Engineer: The target is a redoxin family protein from Paenibacillus: MYVKFWASWCPICLAGLEEINNLSKEEKDFIVLTIVAPGYKNEKDTEAFKKWFSGVEEAPDLIVMLDEGGKIAEQFQVRGYPTSSYIDSNGMIVKTVPGHVDNKQIRESFATIK

The starting design is an 88-residue minibinder: SLISKYEKTAELLEKLGNEKLKGEEKKEFEKLLKEFKEKIEELKRKGLSEKEQRRILFKYYAKAFLALAKAEKIFSLDEFAIIFGLLQ

Backbone model:
């Protein structure tokens, strides 16, 4: 499972939404999830985020988990956006990497994760 | 126990599928959910470690979750708090 932590105000995150949406649709042996944290680090509240995201057309297939208040972001020690977490087939976190990664890097990481 | 956590996860998936899915999407989801539930029951009869149980059940869980996620893309974390408990 690949997990991307992102924010609606993060320009690098927004520039990558179409790319990660495309990965989520492709044939692969892992799941793509993303997490935003309403009410945390200047993110919109839940309803405002949902309204804003309904107007985002480049990521119609992207799964978004709402981490209200940022509890999961804090547990994963997410310090900036975007941040990637890689989860193995046993449900264990293998690594968490700050900064943008492209789809090639994500696939290469999963080539060595069991 | 890990098995009981996966049983609760299957119950949550079933509830959400009934609320959010219709037609062919619901039929595919119900097939995958049935397979997941059957695997849970099978593993109750085996003396596998939690690591082995998680390895097997996570794959079945993931298929059912993705089938649900075809119709609904935004999930509250409270709806899937069990999922993150399984990741930790």
């Amino acid at each position: 499972m690949y997990v991307k932590f992102w924010a609606s105000w993060c320009p690098i995150c927004l520039a990558g939404l179409e790319e990660i949406n495309n990965l989520s649709k492709e044939e692969k042996d892992f799941i793509v999830l993303t997490i935003v944290a309403p009410g945390y680090k200047n993110e919109k509240d839940t309803e405002a985020f949902k309204k804003w995201f309904s107007g985002v057309e480049e990521a119609p297939d992207l799964i978004v988990m709402l981490d209200e208040g940022g509890k999961i972001a804090e547990q994963f020690q997410v310090r900036g956006y975007p941040t990637s977490s890689y989860i193995d087939s046993n449900g264990m976190i293998v690594k968490t990497v700050p900064g943008h990664v492209d789809n090639k890097q994500i696939r290469e990481s999963f080539a060595t994760i069991k | 126990s890990l098995i009981s956590k996966y049983e609760k996860t299957a119950e949550l998936l079933e509830k959400l599928g009934n609320e959010k899915l219709k037609g062919e999407e619901k039929k595919e989801f119900e097939k995958l959910l049935k397979e997941f539930k059957e695997k849970i029951e099978e593993l109750k009869r085996k003396g596998l470690s939690e690591k082995e149980q998680r390895r097997i059940l996570f794959k079945y869980y993931a298929k059912a979750f993705l089938a649900l996620a075809k119709a609904e893309k935004i999930f509250s974390l409270d709806e899937f708090a069990i999922i993150f408990g399984l990741l930790q």

How does it sit?

Analyst: Every structure and binding outcome here is computed, and none is measured. The binder's short strand pairs with the target backbone at V64 and L66. Its third helix covers target I31, L33, I63 and the S89–G91 loop, while its fourth reaches target I35 and I72.

Engineer: The first trial makes binder substitutions F58A, A69D, L87E and Q88L. F58 rests on target M1, S89 and G91, A69 on I63, and L87 on I87 and G91; Q88 grazes Q75.

Analyst: Predicted affinity decreases, and the binder sits differently. E87 hydrogen-bonds through its backbone to target G91 and L88 reaches F76, but A58 and D69 contribute little contact. Lost hydrophobic coverage is a likely cause.

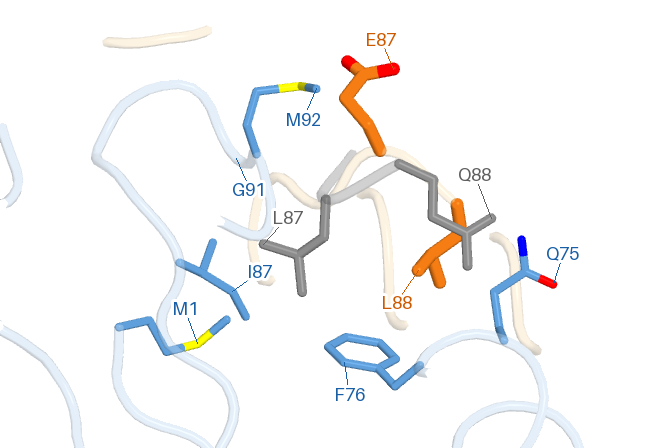
L87E and Q88L near target Q75, F76, G91 and M92, with old side chains gray, new ones orange and target residues blue. Only one of the repeated predictions is pictured each time, with dashes for its possible hydrogen bonds; the text follows the consensus of the predictions, so the two can differ.

Engineer: What about R55E, F58M, L66R and I74T? Besides F58's contacts, R55 meets target N90, L66 meets I31, and I74 lies against K50, F53 and L66.

Analyst: The modelled interaction gets much weaker, with no reliable placement. Putting charged or polar groups against hydrophobic surface may be responsible.

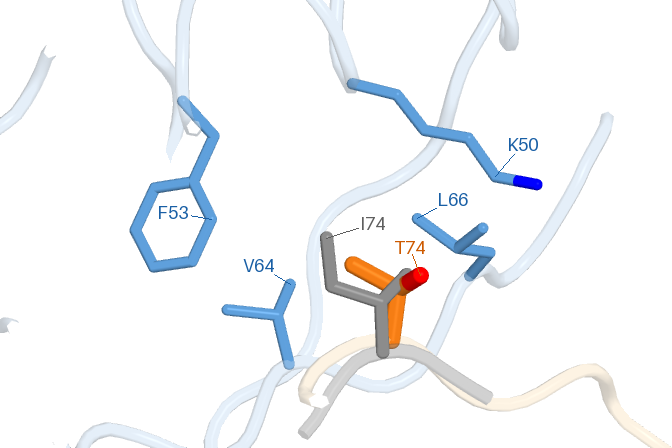
I74T beside target K50, F53, V64 and L66.

Engineer: Next come K59Y, F65G, K73V and F75K. K59 brushes target S89, F65 covers L33 and I63, K73 meets D61 and V64, and F75 covers I63 and M65 within the strand pairing.

Analyst: These are expected to reduce affinity, though the binder's position is uncertain. Removing both aromatic rings plausibly strips the cover from a hydrophobic patch.

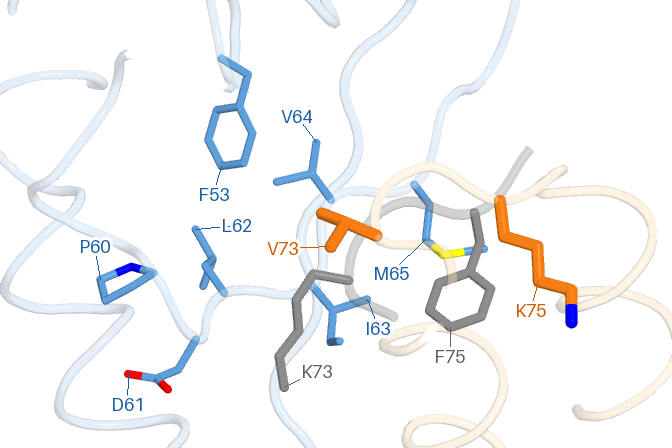
F75K and K73V along target P60–M65.

Engineer: And R54Y, A69Y and L87S, at the contacts with target N90, I63 and I87, respectively?

Analyst: They are predicted to be very damaging. No dependable pose emerges, so crowding at 69 or lost nonpolar contact at 87 remain guesses.

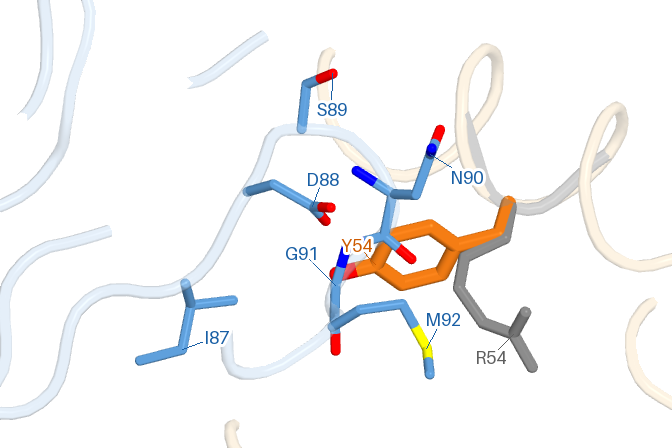
R54Y near target I87–M92, with the variant overlaid on the earlier pose.

Engineer: Consider S76A, L77R and L86F. S76 grazes target L66, L86 grazes G91, and L77 touches D67 and I72 while pairing with L66.

Analyst: Predicted affinity is essentially unchanged, and the starting sequence remains the working design. R77 loses most of leucine's contacts, but A76 settles against target L66 and binder F84 gains M65 and F76, perhaps compensating.

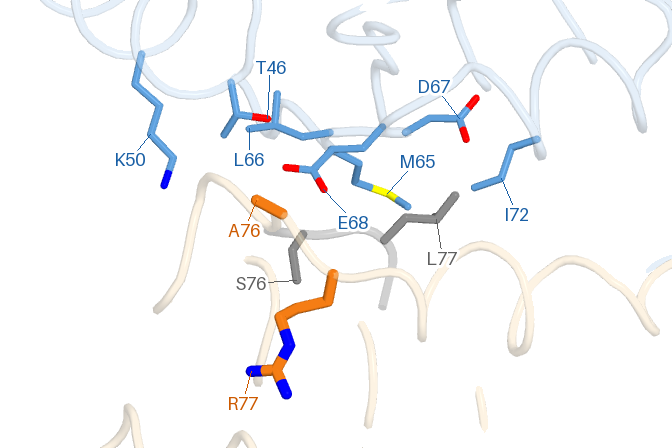
L77R and S76A near target L66, D67 and I72.

Engineer: How about A62S and F75I? A62 touches target I31, and F75 covers I63 and M65.

Analyst: The pair is predicted to strengthen binding and enters the working design. I75 keeps the backbone hydrogen bonds and target M65, while S62 only skims I31. Branched isoleucine favors strands, which may help, though the effects are inseparable. Elsewhere, binder Q88 bonds to target Q75's backbone, and binder D78 lies near the similarly charged target E68.

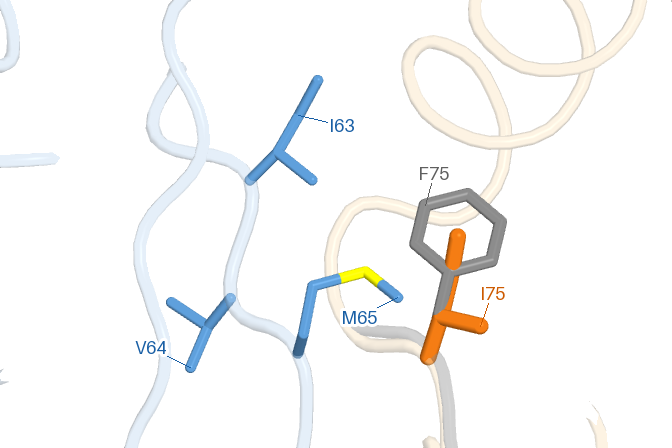
F75I beside target I63, V64 and M65.

Engineer: Take F58L, A69Y, L87M and Q88F. F58 spans target M1 and S89–G91, A69 meets I63, L87 meets I87 and G91, and Q88 has that new bond.

Analyst: Predicted affinity decreases sharply as the binder shifts. L58 moves to target I31, Y69 stays on I63, M87 loses steady contact and F88 meets M1. Releasing the loop around target G91 probably costs more than these contacts return.

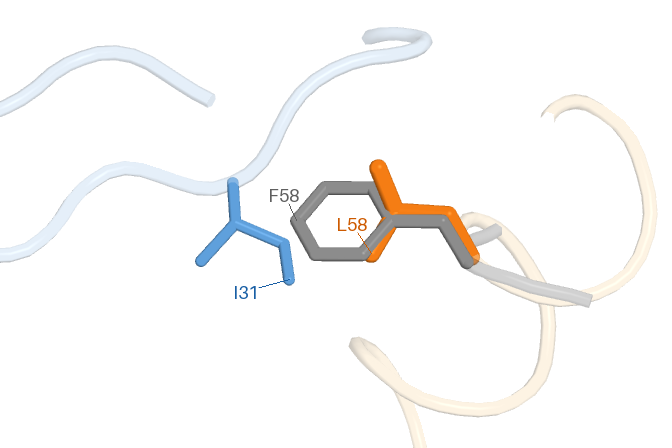
F58L near target I31, with the old binder overlaid on the new pose.

Engineer: What of R54H, I74Y and I75M? R54 skims target N90 and M92, I74 contacts F53 and L66, and I75 contacts M65.

Analyst: The modelled interaction gets weaker. Yet H54 bonds to the target backbone at N90 and G91, Y74 adds K50 and V64, and M75 preserves the pairing. The contacts don't explain the decline.

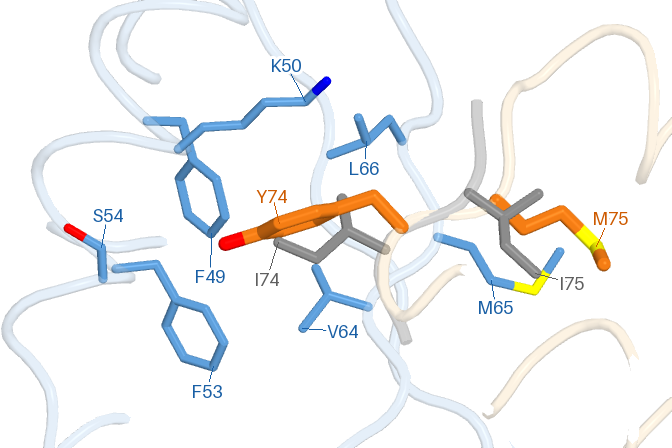
I74Y and I75M near target K50, F53 and V64–L66.

Engineer: Another trial changes those same residues through R54I, I74V and I75F, adding L77F. L77 currently touches target I35, M65–D67 and I72.

Analyst: This set is predicted to weaken binding. V74 and F75 stay engaged, but I54 has no lasting contact, and F77 loses target I72 and its backbone bond to L66. A loosened end to the strand pairing may contribute.

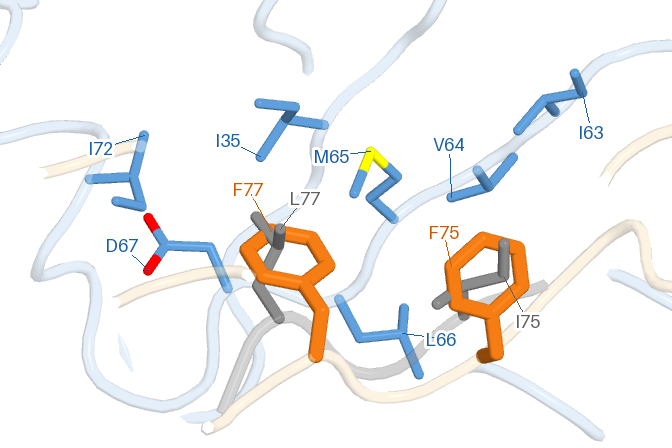
L77F and I75F near target I35, I63–D67 and I72.

Engineer: And F58M, I74V, S76N and Q88V? F58 covers the target's S89–G91 loop, I74 meets F53 and L66, S76 grazes L66, and Q88 bonds to Q75.

Analyst: They are expected to reduce affinity. N76 hydrogen-bonds to target E68, V74 retains its neighbors and V88 finds F76, but M58 only brushes the loop. A flexible chain may replace the flat ring poorly.

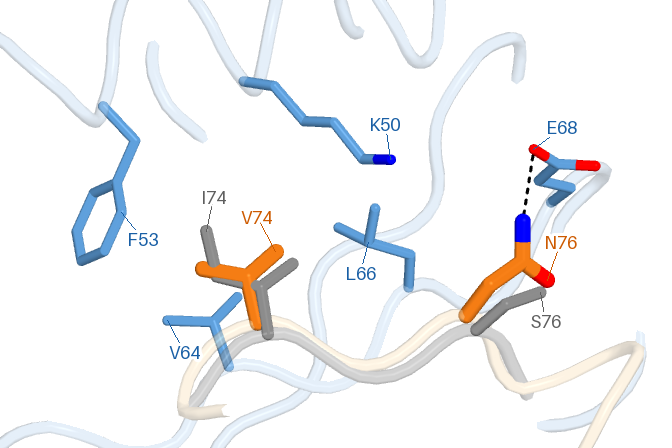
I74V and S76N near target F53, L66 and E68.

Engineer: What happens with R54G and F58S, both facing the target loop around N90?

Analyst: Predicted affinity decreases. G54 skims the loop, and S58 keeps only target S89. Small residues likely leave this surface uncovered, and glycine may also destabilize the helix.

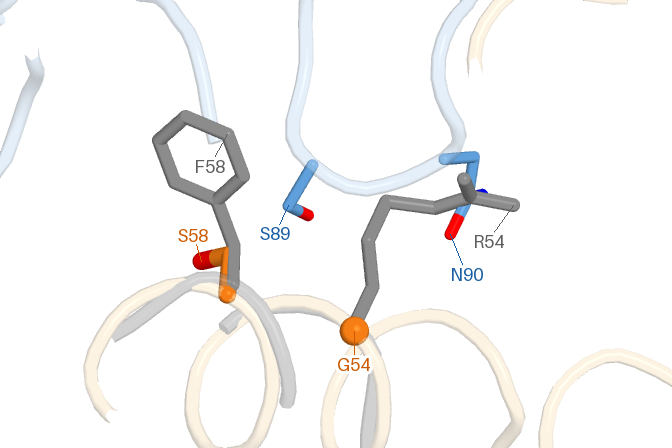
F58S and R54G near target S89 and N90, with the old binder overlaid on the new pose.

Engineer: Now F65L, A81E and L86I. F65 lies on target L33 and M65; A81 and L86 have no consistent partner.

Analyst: The modelled interaction gets stronger, and all three join the working design. E81 forms a salt bridge with target K71, a plausible source of the gain. L65 and I86 touch only lightly, while binder F58 gains target I87 and binder F84 gains M65.

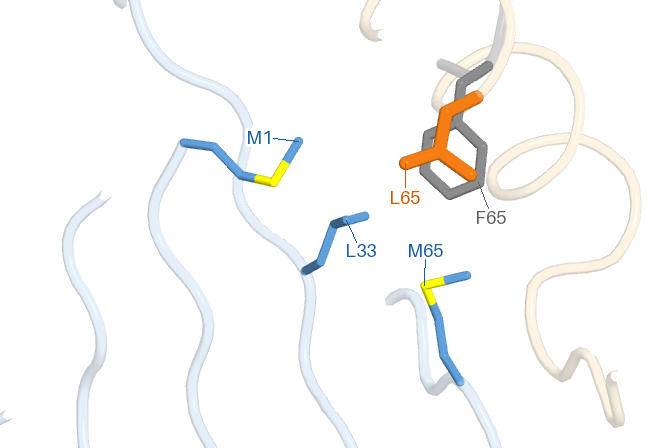
F65L beside target M1, L33 and M65.

Engineer: How do K73N and F84S fare? K73 hydrogen-bonds to the target backbone at P60 and V64, and F84 covers M65 and I72.

Analyst: The pair is predicted to be damaging. N73 preserves those bonds, whereas S84 merely grazes target Q75, so the missing ring is the likelier cause.

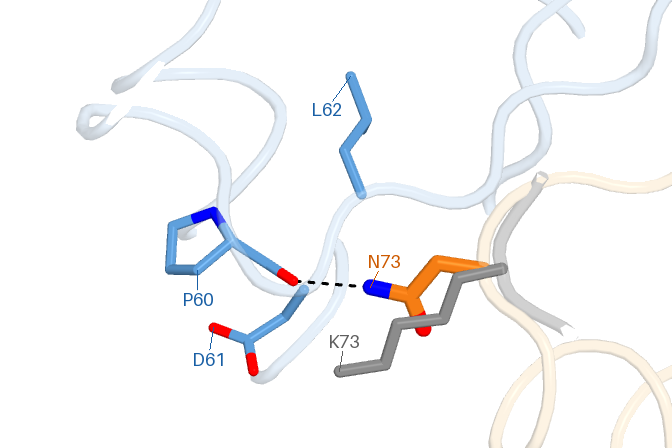
K73N beside target P60, D61 and L62.

Engineer: Consider F58V, K70Y, L87M and Q88M. F58 spans target M1, I87 and S89–G91, and L87 meets F76, I87 and G91. K70 brushes I63, and Q88 brushes G91–I93.

Analyst: These are expected to reduce affinity greatly, and the pose moves. V58 and Y70 lack stable contacts and M87 retains only target G91, though M88 reaches Q75 and I93. The hold around target I87 apparently gives way.

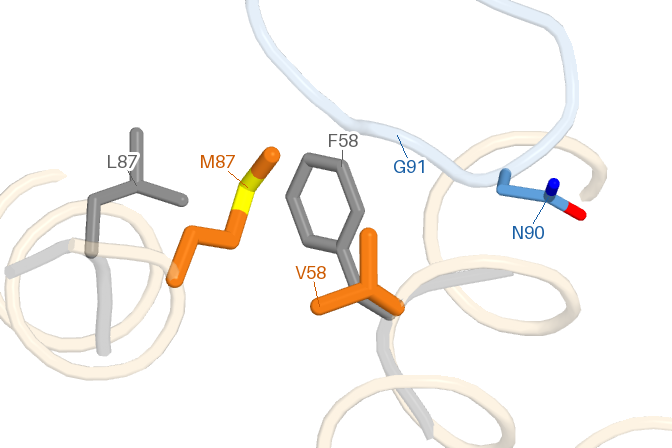
F58V and L87M near target N90 and G91, with the old binder overlaid on the new pose.

Engineer: What about R54K, Y61V and E81H? R54 contacts target N90, Y61 grazes M1, and E81 pairs with K71.

Analyst: The modelled interaction gets weaker. K54 touches lightly and V61 disengages. H81 still meets target K71 and makes a backbone hydrogen bond with Q75, but the salt bridge is gone, suggesting that the negative charge matters.

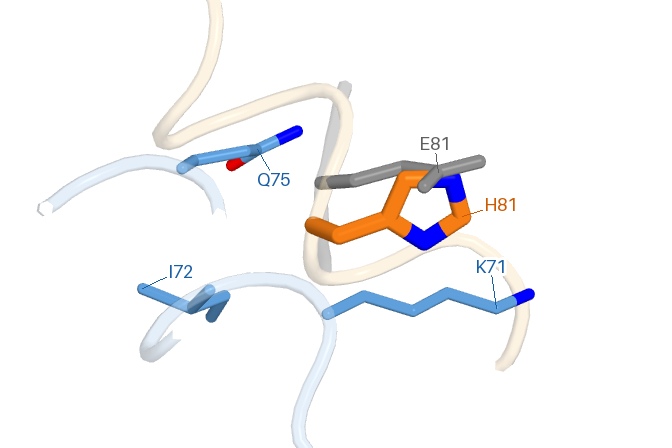
E81H beside target K71, I72 and Q75.

Engineer: And Y61L with F84M? Y61 skims target M1, and F84 rests on M65 and I72.

Analyst: Predicted affinity decreases steeply. L61 disengages, and M84 keeps target I72 but trades M65 for F76. The E81 salt bridge and F58's contact with target I87 also vanish, so one or both rings may brace the wider interface.

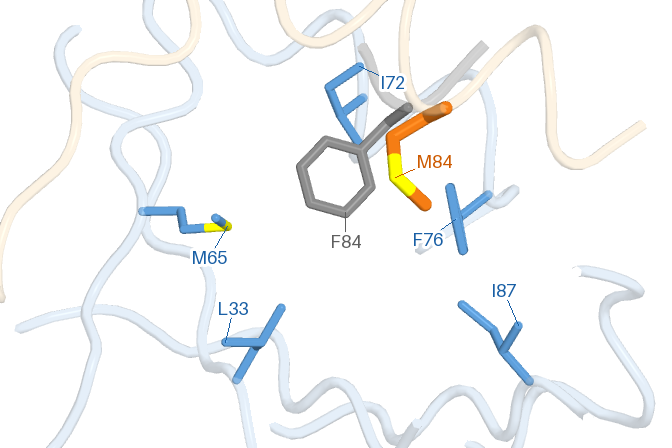
F84M among target L33, M65, I72, F76 and I87.

Engineer: Take S62K, D78S, I82H and G85S. S62 grazes target M1 and I31, D78 sits near E68, I82 has no regular partner, and G85 grazes Q75.

Analyst: Together they are expected to enhance affinity greatly, and they enter the working design. S78 makes a backbone hydrogen bond with target E68, while K62, H82 and S85 touch little or nothing. Binder I74 gains target F49, and binder E81 nestles against K71 and I72. Relieving repulsion between two acids is a likely reason, although D78S is never tried alone.

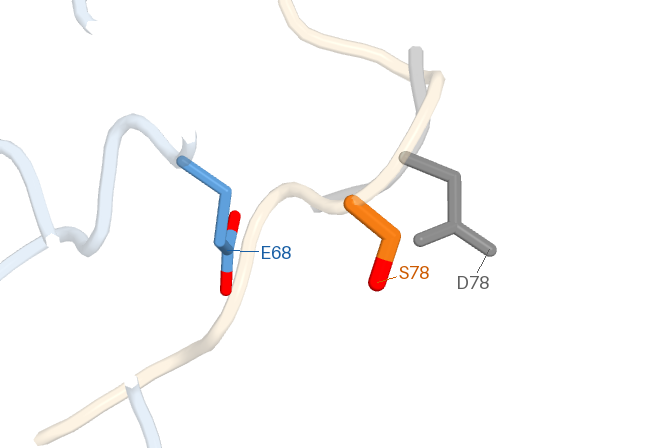
D78S beside target E68.

Engineer: Which design is best overall?

Analyst: That one, with a confidently modelled interface and predicted binding far stronger than the start. It carries S62K, F65L, F75I, D78S, A81E, I82H, G85S and L86I: SLISKYEKTAELLEKLGNEKLKGEEKKEFEKLLKEFKEKIEELKRKGLSEKEQRRILFKYYKKALLALAKAEKIISLSEFEHIFSILQ

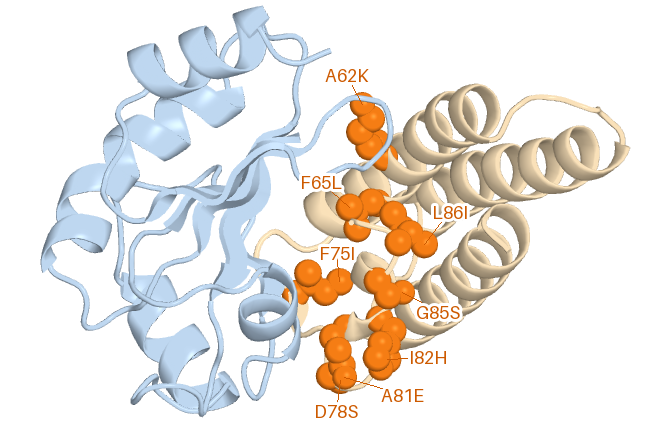
The final complex, with the target pale blue, the binder pale orange and side chains that differ from the start as orange spheres.

Engineer: What does this target want from a binder?

Analyst: The predictions favor backbone pairing with target V64 and L66 through binder positions 73–77, with isoleucine at 74 against F53 and at 75 against M65. They favor phenylalanine at 58 over the target's S89–G91 loop and at 84 over M65 and I72, leucine at 87 against I87, and small alanine at 69 against I63. At the polar edge, they prefer glutamate at 81 opposite target K71 and neutral serine at 78 beside E68.

They argue against an acid at 78, giving up the rings at 58 or 84, and polar replacements for hydrophobic anchors such as 74 and 87. Because the substitutions come in groups, each single-position preference remains an inference.